# Tuning an antibody against bovine sperm acrosome membrane-associated protein 4

The target sequence, from Bos taurus sperm acrosome membrane-associated protein 4: VKDCVFCELTDSTSCPGTSMRCGDDEDCFTGHGVAPGVGPIINKGCVHATSCGHEEPINYMGVTYSLTTNCCTGHMCN

The starting antibody Fv: VH: QVQLVQSGAEVKKPGASVKVSCKASGYTFTPYYINWVRQATGQGLEWMGWISPFRGLTGYAQKFQGRVTMTRNTSISTAYMELSSLRSEDTAVYYCARPRSVLHPGTFAYWGQGTTVTVSS VL: QSVLTQPPSVSAAPGQKVTISCSGSSSNIGGNYVSWYQQLPGTAPKLLIYDNNRRPSGIPDRFSGSKSGTSATLGITGLQTGDEADYYCGTEDNTGDAAAVFGGGTKLTVL

The predicted pose of the binder on its target:
């Protein structure tokens, strides 16, 4: 059981956040989203370890981004 | 263990409002959207909208825009859905639901037990 | 007139296989992950399949999902009478922030 940084999906240059408690089978993640012609998006939180490393579509403000989920295992590591 | 416990059944007259609560437990409340979905008798599931407890932001289905208000109280881990100007067509079971993860707010892994709202004259 | 189209009913005998289709568009199924929900009579829906083809813990592997283009399919093998339920597909719709859409539901009867 660990705590991770949580921040909601944003197009800001930083993603300041708060802490959230992860489940035993979860890791901390940082998500990085890109789409043609617009700036990047970022989010952070907890995710089941089976989701780590995946690239997947996500909609933000009417634009579909390709979000890459990067995981780490330490307390507040993201 | 994640739980969503909803307020009890309501009987309302046309033109009134109803406010249904959804108390969350077993997880950190603020990161996960709370979605509201209703189901009329013998009908399918109808998504009504979401609220982000972290920022209090909402998104409503177009059908309910102007009649629905979703709020939350983070100190007691509770979300609320208020539907106004009730009609007989609003008779349904109303569910709150939480996503599986913060990544996929449209995949609902946890559901409240449902709140029956009956609108009759 | 649900956004996603499912057959209203399907049936098969115990031990058999059934499939349930879900048709959408490029703005929903075509660009987003599909989930499936089982609703037993008198209960809340239960997540059965997420991310097109993954099973939550506790869901047996006789339940499967797939997606091709703008359509998704739920497969159930080894049918049991306890599988009698309504089944819904769901996904996000790119025409709004995090908007969810559901199929009209399919009633499964096990004869």
């Amino acid at each position: 059981v660990k705590d991770c940084v949580f921040c909601e999906l944003t197009d800001s240059t930083s993603c300041p956040g708060t802490s959230m408690r992860c489940g035993d089978d979860e890791d901390c993640f940082t998500g990085h989203g890109v789409a043609p012609g617009v700036g990047p998006i970022i989010n952070k939180g907890c995710v089941h370890a089976t989701s780590c490393g995946h690239e997947e579509p996500i909609n933000y403000m009417g634009v579909t981004y390709s979000l890459t989920t990067n995981c780490c295992t330490g307390h507040m590591c993201n | 263990q994640v739980q969503l416990v909803q307020s009890g059944a309501e009987v309302k007259k046309p033109g009134a409002s109803v406010k249904v609560s959804c108390k969350a437990s077993g997880y950190t409340f603020t990161p996960y959207y709370i979605n509201w979905v209703r189901q009329a008798t013998g009908q399918g599931l109808e998504w009504m909208g979401w609220i982000s407890p972290f920022r209090g932001l909402t998104g409503y289905a177009q059908k309910f825009q102007g009649r629905v208000t979703m709020t939350r109280n983070t100190s007691i881990s509770t979300a609320y859905m208020e539907l106004s100007s009730l009609r007989s067509e609003d008779t349904a079971v109303y569910y709150c639901a939480r996503p599986r993860s913060v990544l996929h707010p449209g995949t609902f892994a946890y559901w409240g037990q449902g709140t029956t709202v009956t609108v009759s004259s | 007139q649900s956004v996603l189209t499912q057959p209203p009913s399907v049936s098969a005998a115990p031990g058999q296989k059934v499939t349930i289709s879900c048709s959408g568009s490029s703005s929903n199924i075509g660009g987003n992950y599909v989930s499936w929900y089982q609703q037993l009579p008198g209960t809340a829906p239960k997540l059965l399949i997420y991310d097109n083809n993954r099973r939550p813990s506790g869901i047996p592997d006789r339940f499967s999902g797939s997606k091709s283009g703008t359509s998704a399919t739920l497969g159930i093998t080894g049918l049991q009478t306890g599988d009698e339920a309504d089944y819904y597909c769901g996904t996000e719709d790119n025409t709004g922030d995090a908007a969810a859409v559901f199929g009209g539901g399919t009633k499964l009867t096990v004869l």

Numbering runs sequentially along each chain, not by an antibody scheme. All structures and outcomes here were model predictions, not experimental results.

The site lay mostly on the target's strands. Heavy-chain loops covered the greasy side chains of target Phe6, Met20, Phe29 and Val47, while heavy-chain Ser52 and Arg55 made polar contacts with target Glu8. Heavy-chain His104 and light-chain Tyr33 met another target acid, Glu56.

## 1. Heavy-chain L103H

L103H likely made the antibody a far looser binder, the model predicted. Leu103 had rested against target Phe29 and Val47, and with histidine the antibody could not be placed reliably. A polar ring probably suited this oily patch poorly. The start remained the working design.

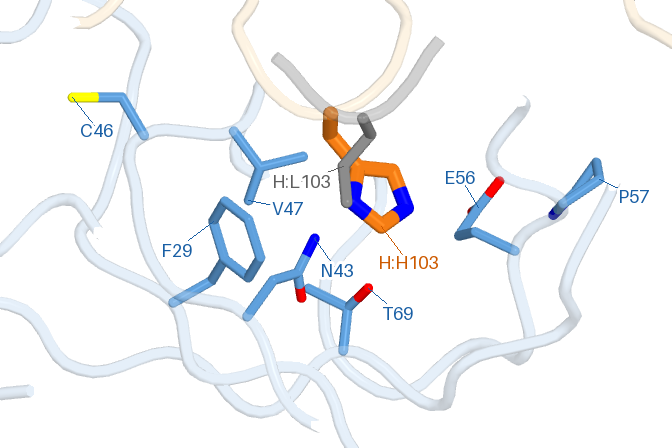
Heavy-chain L103H, with the old side chain gray, the new one orange, and target residues including Phe29 and Val47 blue. These views use one predicted model apiece and draw its polar contacts as dashes; the description keeps to bonds found in a majority of the models.

## 2. Heavy-chain P105R

In predicted binding, the P105R variant was improved. Pro105 had no lasting target contact, and arginine only grazed target Leu9, too little to explain the gain. Removing proline may have let the loop settle differently. This became the working design.

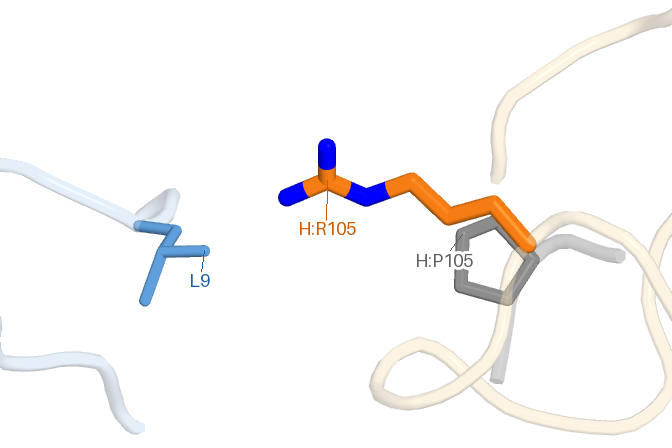
Heavy-chain P105R beside target Leu9.

## 3. Heavy-chain H104S

For H104S, computed affinity went down. His104 had leaned on target Glu56 and hydrogen-bonded to it, whereas the shorter serine found no consistent partner. Heavy-chain Val102 also lost its packing with target Phe6, and light-chain Asp51 came near the likewise negative Glu56. Any of these could have contributed, and histidine stayed.

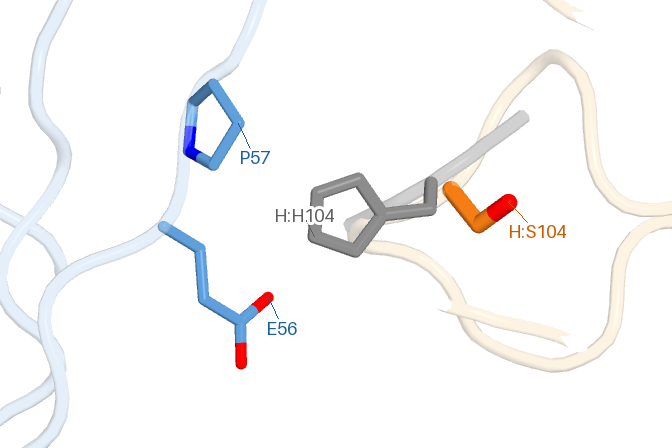
Heavy-chain H104S with target Glu56 and Pro57.

## 4. Heavy-chain T28V

By the model's reckoning, the T28V variant was a weaker binder than the working design. Thr28 had nestled against target Met20 and hydrogen-bonded to the backbone of target Arg21. Valine, similar in shape but lacking the hydroxyl, merely brushed Arg21. That hydroxyl probably anchored the contact, and new bonds from heavy-chain Arg55 to the target's Glu8 and Leu9 backbone did not compensate. Threonine was kept.

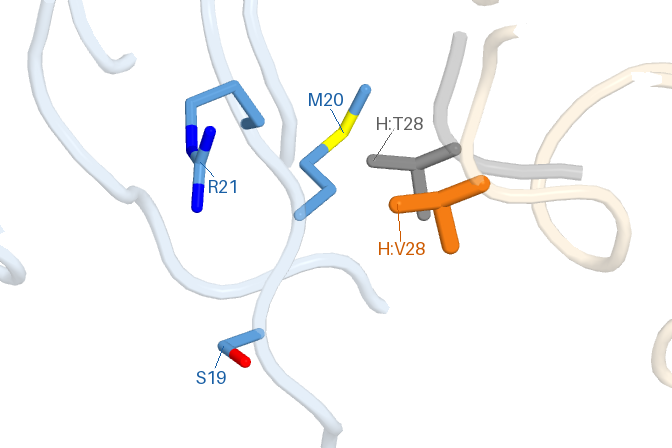
Heavy-chain T28V with target Ser19, Met20 and Arg21.

## 5. Light-chain D97T

What D97T did, basically, was leave predicted binding as it was. Neither aspartate nor threonine held onto the target. Contacts appeared elsewhere, including heavy-chain Leu103 against target Leu67 and a hydrogen bond from heavy-chain Arg105 to the target's Asn59 backbone, but brought no net benefit. The substitution was dropped.

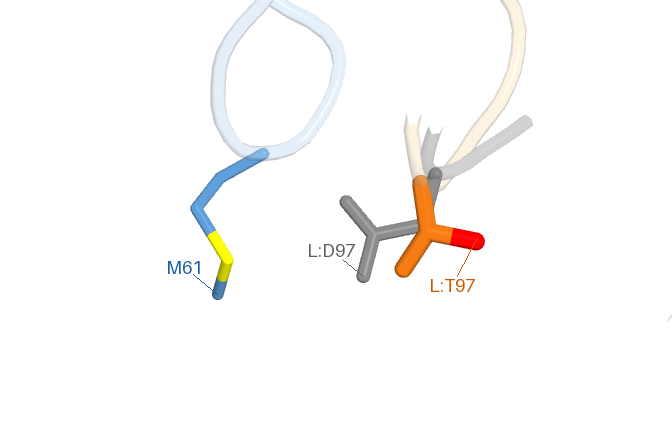
Light-chain D97T near target Met61.

## 6. Light-chain T95G

T95G was predicted to make the binder neither tighter nor looser. The position had no stable target contact before or after, so removing its side chain presumably sacrificed little. The working design kept threonine.

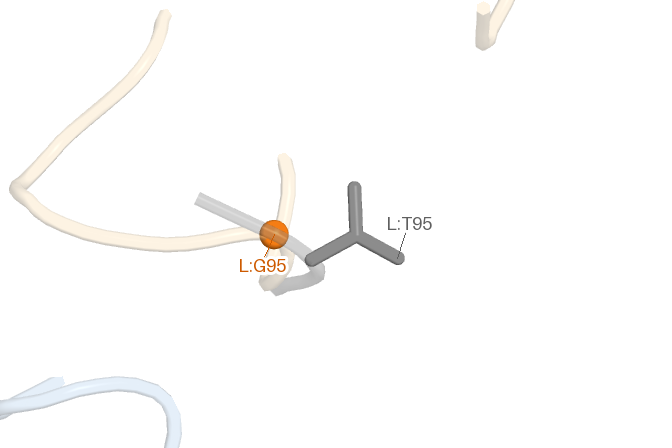
Light-chain T95G, with no target residue close enough to draw.

## 7. Light-chain R54H

Binding-wise, the R54H variant was modelled as essentially unchanged. Arg54 had only skimmed target Thr50, and histidine gave up that marginal contact. A new hydrogen bond from light-chain Asp97 to the target's Met61 backbone made no evident difference, and arginine stayed.

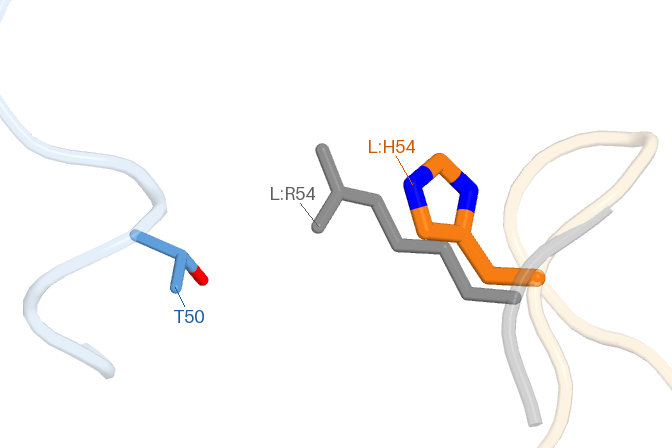
Light-chain R54H beside target Thr50.

## 8. Light-chain Y33N

With Y33N, computed affinity stayed about flat. Tyrosine had lain against target Glu56, while the smaller asparagine scarcely reached Glu56 and Pro57. Heavy-chain His104 lost its hydrogen bond to Glu56, and light-chain Asp51 approached that acid. Both changes had also accompanied H104S, suggesting that they alone did not explain that decline. Tyrosine was retained.

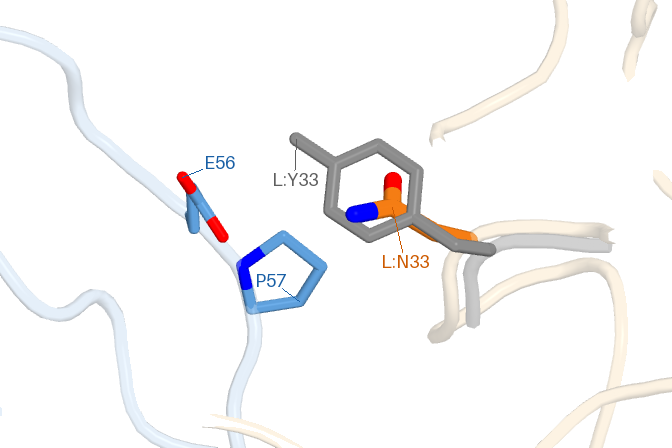
Light-chain Y33N with target Glu56 and Pro57.

## 9. Light-chain D97R

The model judged the D97R variant about as good a binder as the working design. Arginine, like aspartate, found no steady partner, so charge here seemed to matter little. Elsewhere, light-chain Tyr33 gained a hydrogen bond to target His54. The substitution was not carried forward.

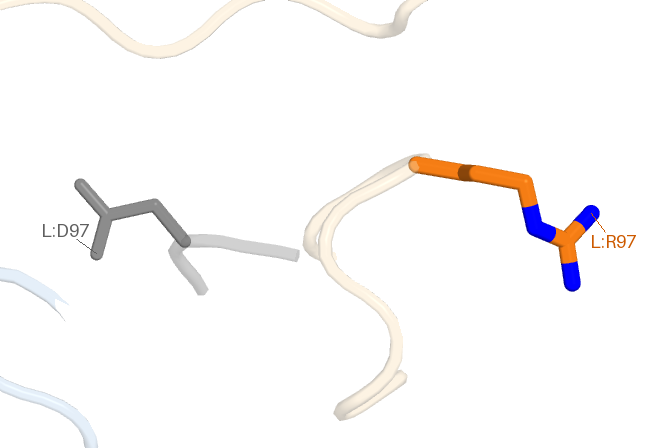
Light-chain D97R, with the old binder laid onto the new pose and no target residue close enough to draw.

## 10. Heavy-chain V102I

What V102I did was boost predicted binding. Valine had touched target Phe6, Met20 and Phe29, while isoleucine settled against just the phenylalanines. Its extra carbon may have filled the space beside those rings more snugly, though the contacts alone did not establish that. Ile102 joined Arg105 in the working design.

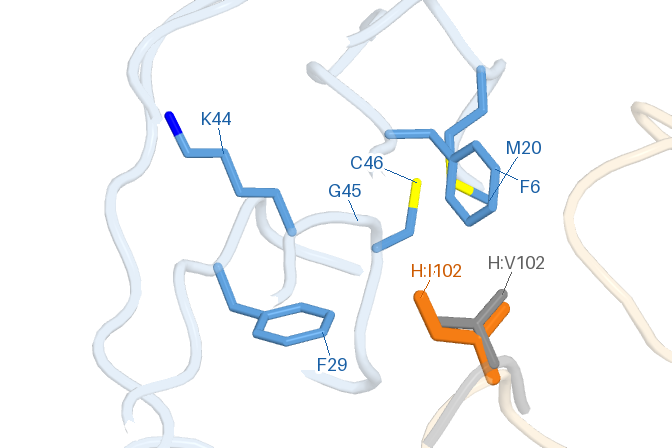
Heavy-chain V102I among target residues including Phe6, Met20 and Phe29.

## 11. Light-chain G96D

G96D likely made the binder slightly tighter, according to the model. Glycine had made no persistent contact, and aspartate just brushed target Asn59. Replacing a flexible glycine might have steadied the loop, but the cause was unclear. The substitution was carried forward.

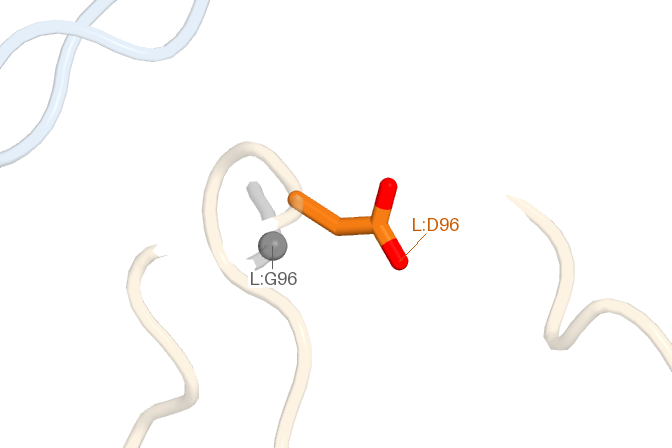
Light-chain G96D, with no target residue close enough to draw.

## 12. Light-chain D97W

In expected binding, the D97W variant was impaired. Asp97 by now lightly touched target Asn59, Tyr60 and Met61, and tryptophan pressed against target Leu9, Ile58, Asn59 and Tyr60. Although heavy-chain Ile102 also gained contacts, its neighbor Leu103 came off target Phe29, and heavy-chain Arg105 lost the bond to the Asn59 backbone that the working design had acquired.

Since threonine and arginine had been tolerated earlier, the broad, rigid ring may have shifted the heavy-chain loop out of place. Aspartate stayed.

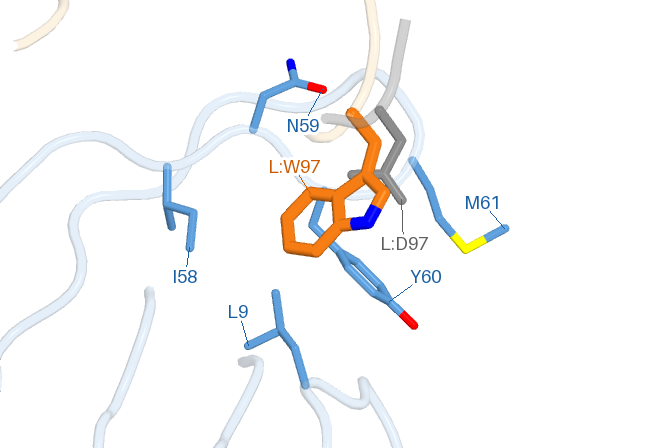
Light-chain D97W with target Leu9, Ile58, Asn59, Tyr60 and Met61.

## 13. Heavy-chain F54L

Computed affinity fell with F54L. Leucine still met target Phe6 and Glu8, but a flat aromatic ring probably fitted them better. Heavy-chain Arg105 also lost its bond to the target's Asn59 backbone, while heavy-chain His104 gained packing with target Ile58. Phenylalanine was kept.

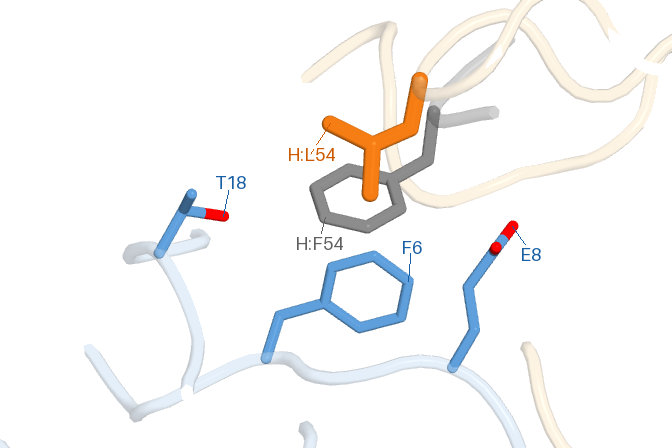
Heavy-chain F54L with target Phe6, Glu8 and Thr18.

## 14. Heavy-chain F54Y

By the model's reckoning, the F54Y variant bound about as well as the working design. Tyrosine preserved both the ring and the packing against target Phe6 and Glu8, supporting the idea that aromatic shape mattered. Its hydroxyl offered no clear advantage, and it was not adopted.

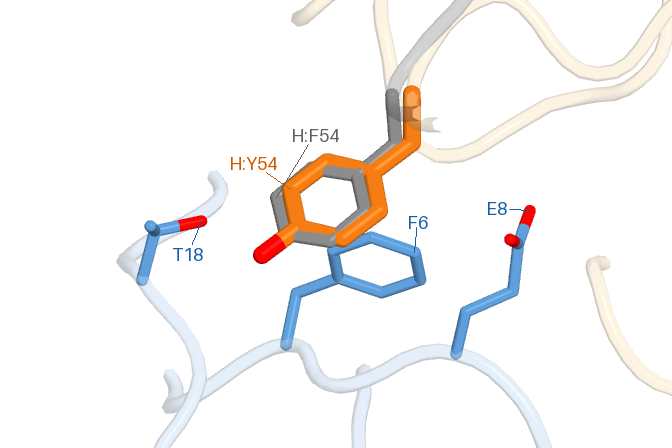
Heavy-chain F54Y with target Phe6, Glu8 and Thr18.

## 15. Light-chain N94Q

N94Q basically left predicted binding where it was. Asparagine had grazed target Asn59, Gly62 and Thr64, whereas the longer glutamine lay against Thr64 and hydrogen-bonded to it. Light-chain Asn32 and Glu92 gained bonds to target Asn59 as heavy-chain Arg105 lost its own, so the changes may have cancelled. Asparagine stayed.

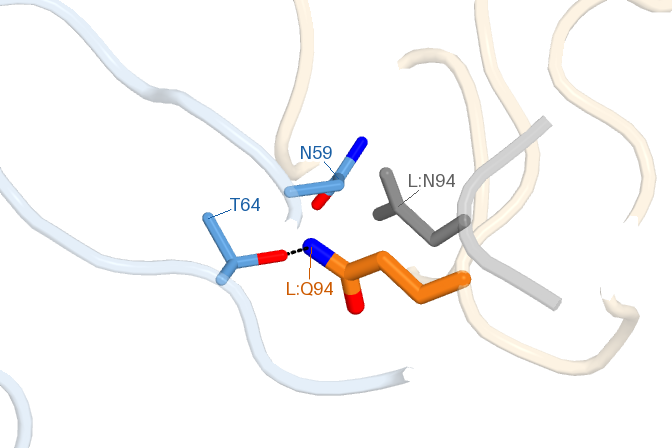
Light-chain N94Q with target Asn59 and Thr64.

## The final design and what the target wants

The best design overall: VH: QVQLVQSGAEVKKPGASVKVSCKASGYTFTPYYINWVRQATGQGLEWMGWISPFRGLTGYAQKFQGRVTMTRNTSISTAYMELSSLRSEDTAVYYCARPRSILHRGTFAYWGQGTTVTVSS VL: QSVLTQPPSVSAAPGQKVTISCSGSSSNIGGNYVSWYQQLPGTAPKLLIYDNNRRPSGIPDRFSGSKSGTSATLGITGLQTGDEADYYCGTEDNTDDAAAVFGGGTKLTVL

It combined heavy-chain V102I/P105R with light-chain G96D. It was predicted to bind far better than the start, with moderate confidence in the modelled interface.

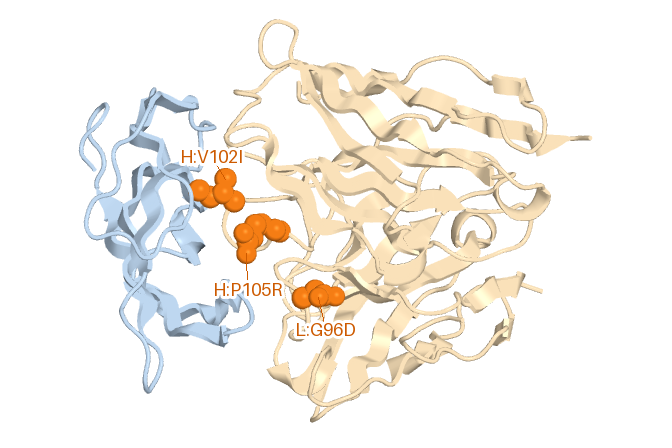
The final complex, with the target pale blue, the binder pale orange, and side chains that differ from the start as orange spheres.

The predictions favored an interface carried by the heavy chain. There, they preferred hydrophobic Ile102 and Leu103 over target Phe6, Phe29 and Val47, and phenylalanine or tyrosine at 54 against target Phe6 and Glu8. Among polar heavy-chain residues, they favored Thr28 at the target's Arg21 backbone, His104 beside target Glu56, and Arg105, which ended up bonded to the target's Asn59 backbone. Heavy-chain Ser52 and Arg55 held target Glu8 but were never varied.

The light chain was more forgiving, with a slight preference for aspartate over glycine at 96. The predictions argued against histidine at heavy-chain 103 above all, and also against valine at 28, leucine at 54 and serine at 104 in that chain. They also disfavored tryptophan at light-chain 97, whose added packing came with losses in the heavy chain's contacts.